Mutating a nanobody against a Thermotoga transcriptional regulator

The target is a heavy metal resistance transcriptional regulator from Thermotoga.

Target sequence, possibly a single domain of the protein: MKLHELFHILSNETRLKILTLLLEKEMCVCQILASIGTTQPNISQHLHVLKNHGIVKSRREDSFVYYSIDERFLEKYPFLITILERARKEYGVKAVNSCSLQNLSNKE

Starting nanobody, numbered sequentially rather than by an antibody scheme: QLQLVESGGGLVQAGGSLRLSCTASGSRRVMGWFRQGPGKEREFVAYILTRSGVTYYADSVKGRFTISRDNAKNTLYLQMNSLKSEDTAVYYCAAGDTVPLYNAVWGKGTRVTVSS

All structures and effects on binding described here are computational predictions, not measurements.

The first mutant combines S52N and V54T in the nanobody's second binding loop, CDR2, with N103M in its third, CDR3. The parent, meaning the best design so far, has no reliable placement on the target, so the old residues have no assignable contacts. The mutant ranks worse and is also unplaced. CDR2 becomes more polar and CDR3 more hydrophobic, but no contact explains the result.

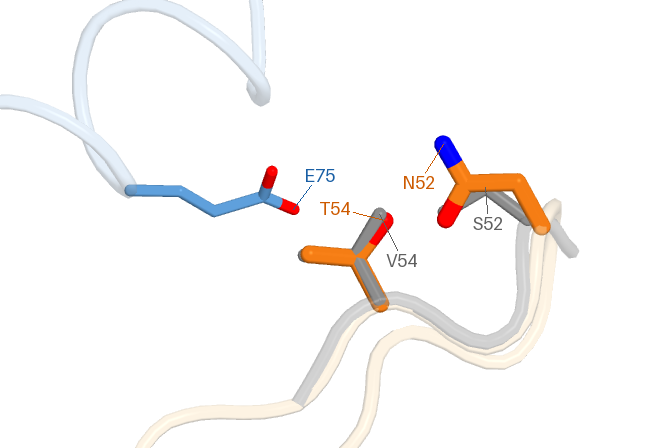
V54T and S52N are overlaid near target E75, with old side chains in gray, new ones in orange and target residues in blue. The close-ups each come from a single predicted structure, whose polar contacts are dashed; the text follows the consensus of the predictions, so the two can differ.

Again from the starting design, N103M is joined by V54P and Y102R, which put a proline in CDR2 and trade a CDR3 aromatic ring for a positive charge. Computed binding goes down, and no dependable pose emerges. Proline restricts the backbone, though its effect cannot be separated from those of the other mutations.

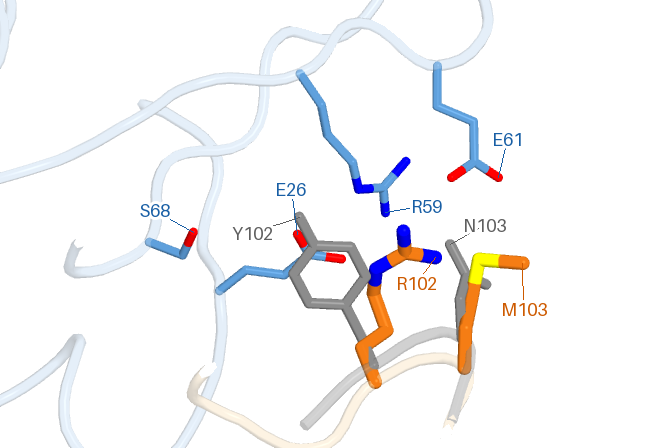
Y102R and N103M are shown with target E26, R59, E61 and S68.

R29E, S52R and D97N redistribute charge across the loops, reversing it in CDR1, adding a positive group to CDR2 and neutralizing an acid in CDR3. The set is predicted to destabilize the complex. With the placement still uncertain, none of these charges can be matched to a target partner.

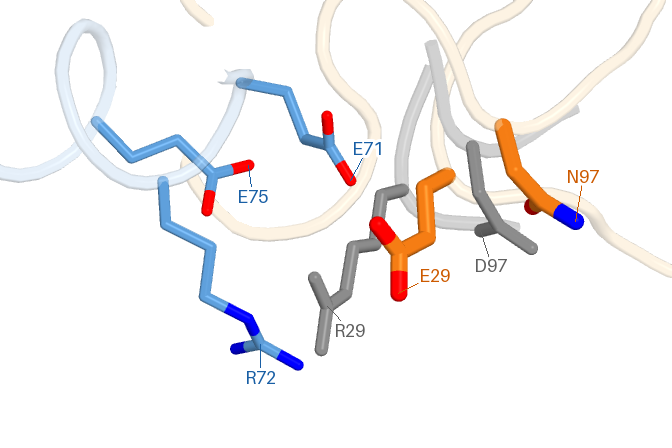
R29E and D97N are shown with target E71, R72 and E75.

Within CDR2, R51L exchanges a charged side chain for a hydrophobic one, and V54I lengthens valine by a carbon. This mutant ranks below the parent. Added hydrophobic surface generally pays only when buried, and there is no trustworthy pose to show whether that happens.

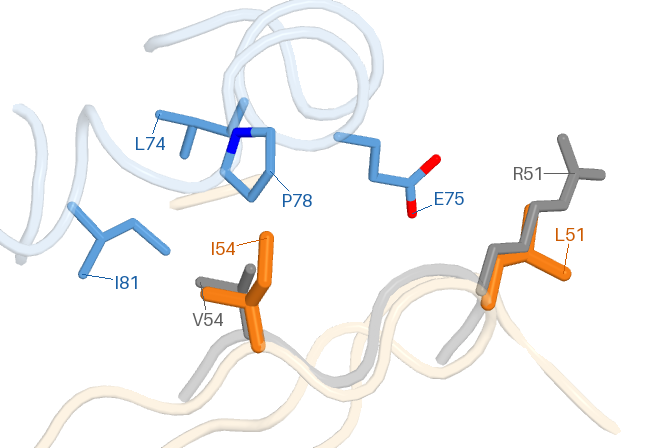
V54I and R51L appear with target L74, E75, P78 and I81.

L49R and P100D replace nonpolar residues with charged ones, positive in CDR2 and negative in CDR3. The predicted complex is less stable, and its geometry stays unresolved. Charges are costly to remove from water unless they find partners, which is one possible reason.

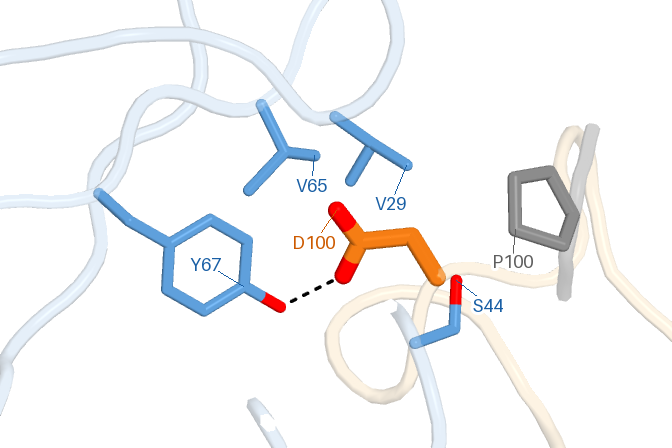
P100D is shown in an overlay with target V29, S44, V65 and Y67.

V54F brings an aromatic ring to CDR2, while P100Q swaps the rigid CDR3 proline for a flexible residue with an amide side chain. Together they lower computed binding. The nanobody still has no convincing site, so the cause remains open.

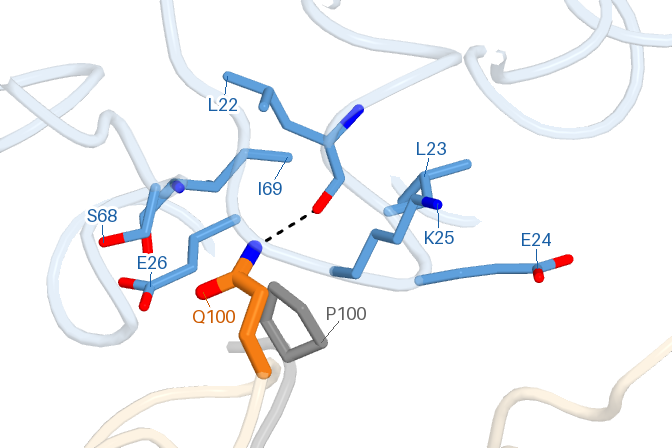
P100Q is shown with target L22 through E26, S68 and I69.

The next mutant relocates aromatic bulk. R29W adds a large ring to CDR1, while Y47M, just before CDR2, and Y102D each remove a tyrosine. It ranks worse, again without a reliable pose. The net charge also becomes more negative, so either shape or electrostatics could be responsible.

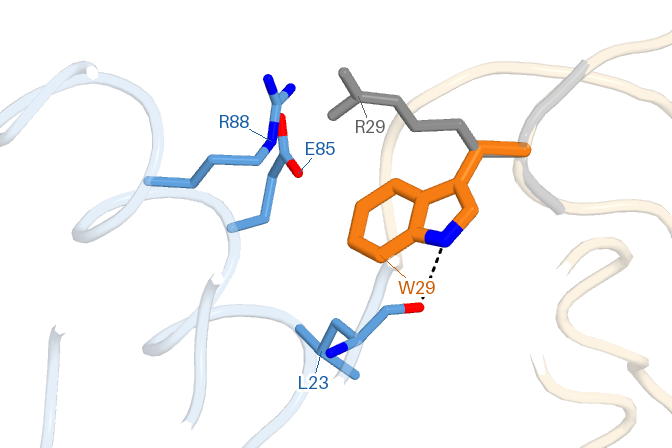
R29W is shown in an overlay with target L23, E85 and R88.

R51S shortens a CDR2 side chain and removes its charge, Y56L takes away a ring and hydroxyl just past that loop, and D97E extends a CDR3 acid. The combination is predicted to destabilize the complex. No credible contacts are available to say which change matters.

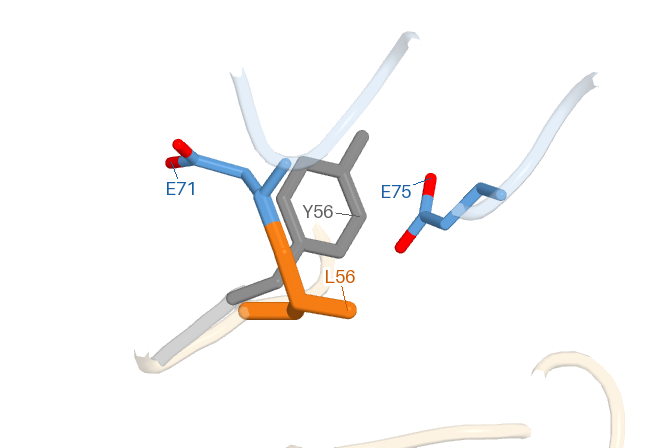
Y56L is shown in an overlay with target E71 and E75.

R29K keeps the positive charge in CDR1, P100K adds one to CDR3, and Y102N reduces the nearby tyrosine to a small amide. Computed binding falls and the pose remains uncertain. A conservative exchange such as arginine to lysine cannot be judged when more drastic ones accompany it.

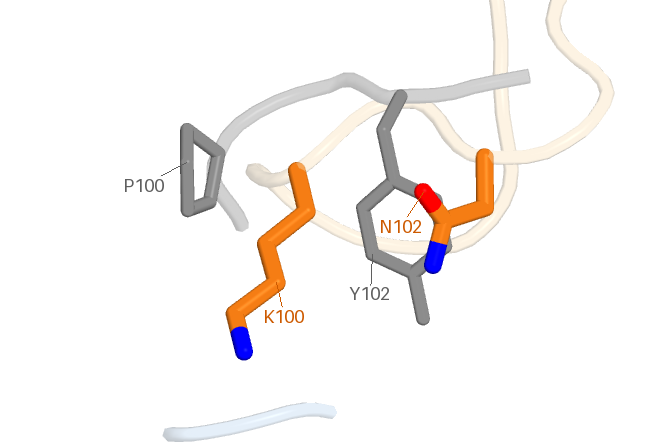
P100K and Y102N are shown in an overlay, with no target residue near enough to draw.

L49Y enlarges a CDR2 side chain, while Y102H and N103Q give CDR3 a smaller ring and a longer amide. These fairly moderate substitutions rank worse than the parent. The model offers no firm arrangement of the chains from which to infer why.

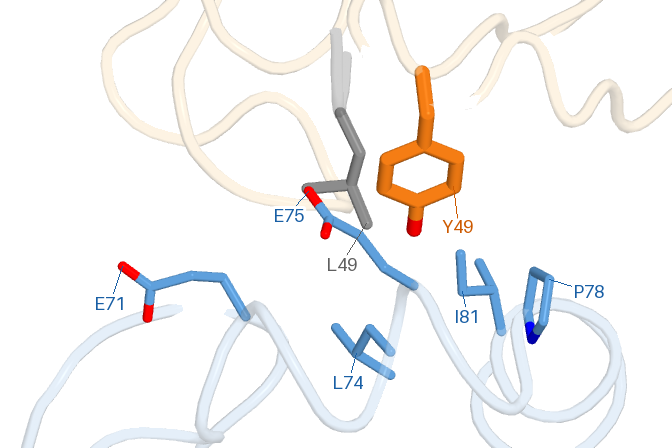
L49Y appears with target E71, L74, E75, P78 and I81.

R51Y, T98W and P100H all introduce aromatic rings, the first in CDR2 and the others in CDR3. Computed binding goes down, leaving the starting design as the parent. Rings offer broad surfaces for packing, but here they yield no well-defined interface.

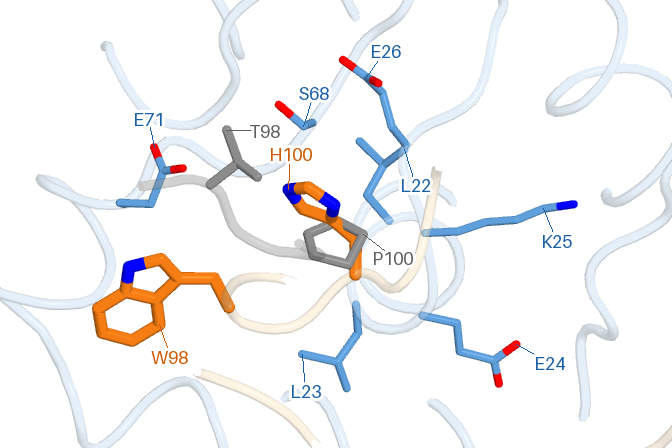
P100H and T98W are shown with target L22 through E26, S68 and E71.

S52K and V54I give CDR2 a long positive side chain and a slightly larger hydrophobic one, and Y102G removes a side chain from CDR3. As before, the old residues have no known partners. The mutant ranks better and becomes the parent, with all three mutations carried forward.

A reliable pose now appears. Binder K52 lies against target E75, in a helix, and hydrogen bonds to its backbone. Binder I54 rests on target E75 and P78, while G102 only grazes target E26 and R59. Lysine plausibly suits the acidic surroundings, and losing the tyrosine may let CDR3 approach the target. No mutation earns the credit alone, especially as V54I and the similarly charged S52R have each appeared in a mutant that ranks worse.

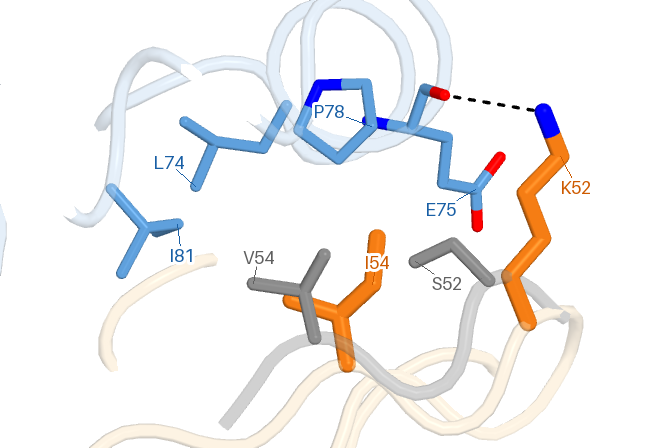
V54I and S52K are shown with target L74, E75, P78 and I81.

On this new parent, R29W is paired with G102Q. Binder R29 leans on target E71 and forms a salt bridge with it, though it also sits near the positive target R72. Binder G102 makes only glancing contact. Computed binding drops sharply, and the defined pose is lost. Tryptophan cannot supply the salt bridge, and glutamine restores bulk where there may be little room. Either could account for the loss.

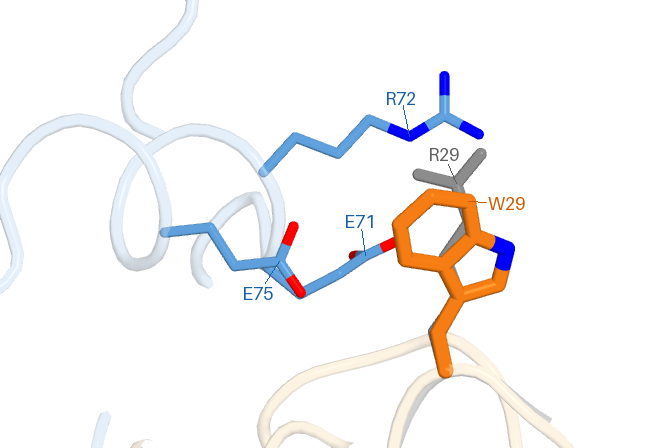
R29W is shown with target E71, R72 and E75.

Y47K and D97Q alter residues that make polar contacts. Binder Y47 hydrogen bonds to the backbone of target L23, and the backbone of binder D97 hydrogen bonds to target K57. The mutant ranks far worse and can no longer be placed with confidence. A flexible lysine may be a poor substitute for tyrosine's firmly positioned hydroxyl. Glutamine could in principle keep a backbone bond, so any cost at position 97 may instead reflect loop shape or the loss of negative charge near target K57.

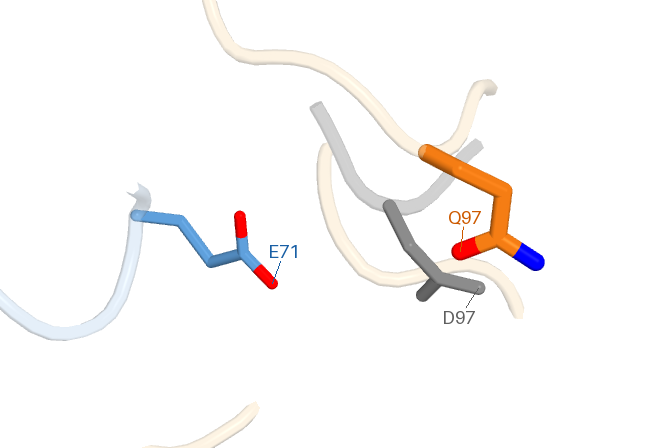
D97Q is shown with target E71.

R29K is next combined with P100G. In the parent, R29 forms its salt bridge to target E71, and P100 presses against target L23, E24, K25 and E26, where a helix runs into a loop. The pair is predicted to stabilize the complex greatly, and both mutations pass into the new parent.

Binder K29 keeps the packing and salt bridge with target E71, and its positive neighbor on the target is now K57 instead of R72. Binder G100 merely brushes target E24, K25 and E26. Elsewhere, binder K52 loses its hydrogen bond to the target E75 backbone, and the backbone bond between binder V99 and target I69 disappears. The contacts therefore do not explain the gain. Glycine may let CDR3 relax without the bulk of the aspartate, glutamine, lysine or histidine tried there earlier, but those belong to other combinations, and its effect is not isolated from that of R29K.

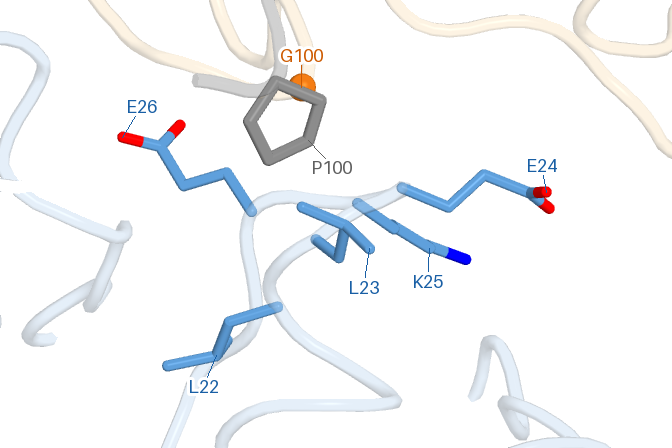
P100G is shown with target L22, L23, E24, K25 and E26.

L49D, K52N and T98N change residues that lie directly against the target. Binder L49 touches target E71 and L74, K52 touches target E75, and T98 touches target E26. Computed binding goes down steeply, and no reliable pose survives. A likely contribution is that aspartate replaces a hydrophobic contact with a negative charge beside target E71, just as K52N withdraws a positive charge from the same acidic stretch.

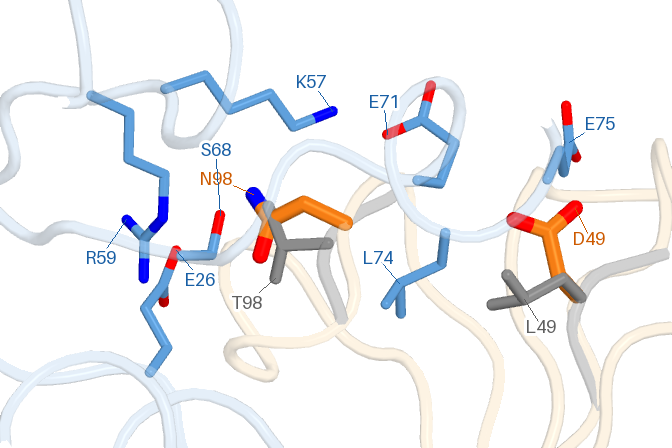
T98N and L49D are overlaid among target E26, K57, R59, S68, E71, L74 and E75.

L49N and T98S revisit the leucine lying on target E71 and L74 and the threonine lying on target E26, this time with no change in charge. The mutant ranks far below the parent, and its placement is uncertain. Charge repulsion is thus not needed for a large predicted loss. Both mutants at these positions remove nonpolar surface from the leucine and the methyl group from the threonine, suggesting that packing matters at one site or both.

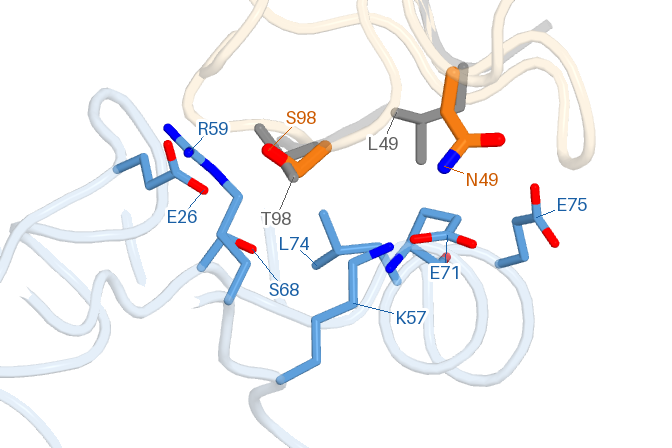
T98S and L49N are overlaid among target E26, K57, R59, S68, E71, L74 and E75.

Y56R and N103D introduce opposite charges at separate sites. Binder Y56 nestles against target L23, E24, I81 and E85 and hydrogen bonds to target R88, while binder N103 rests on target R59. The mutations are predicted to destabilize the complex markedly, although the pose remains defined.

Binder R56 still touches target L23 and I81, and gains a hydrogen bond to the L23 backbone and a salt bridge with target E85. However, it brings positive charge close to target R88, the tyrosine's former partner. Binder D103 scarcely reaches target E26 and R59, and binder F44 loses contact with target E24. The new salt bridge apparently cannot make up for the repulsion and lost packing, though the share of each mutation is unknown.

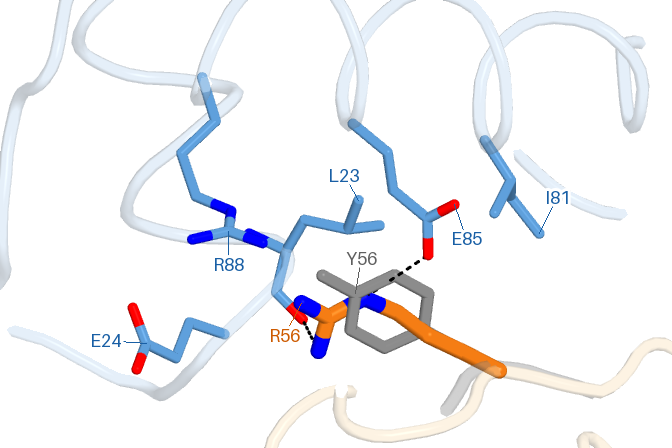
Y56R is shown with target L23, E24, I81, E85 and R88.

The best design overall carries R29K, S52K, V54I, P100G and Y102G. It ranks far better than the starting nanobody, and its interface is predicted with confidence.

Final sequence: QLQLVESGGGLVQAGGSLRLSCTASGSRKVMGWFRQGPGKEREFVAYILTRKGITYYADSVKGRFTISRDNAKNTLYLQMNSLKSEDTAVYYCAAGDTVGLGNAVWGKGTRVTVSS

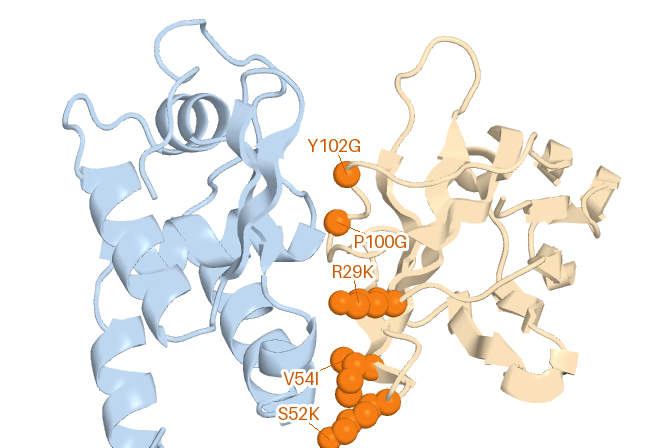
The whole final complex is shown with the target in pale blue, the binder in pale orange and side chains that differ from the start as orange spheres.

The predictions favor a binder that meets this target's helical glutamates with positive side chains. Binder K29 pairs with target E71, R51 with target E75 and K62 with target E85, while K52 and I54 also lie against target E75. The match is local, since the basic target R88 pairs with an acid, binder D59. Among these charges, the favored design keeps nonpolar L49 and V99 against target E71 and L74, with V99 also reaching target I69.

Aromatic framework residues carry another part of the modelled interface. Binder F44 meets target E24, Y47 bonds to the target L23 backbone, and Y56 combines packing around target L23 and I81 with a hydrogen bond to target R88. In CDR3, the predictions favor glycine at positions 100 and 102, while D97, T98 and N103 stay in touch with target K57, E26 and R59, respectively.

They disfavor combinations that make position 49 polar, remove the positive charge at 29, restore bulk at 102, or replace the tyrosines at 47 and 56 with basic residues. Because every mutant changes several residues, these preferences are better supported as combinations than as rules for single positions.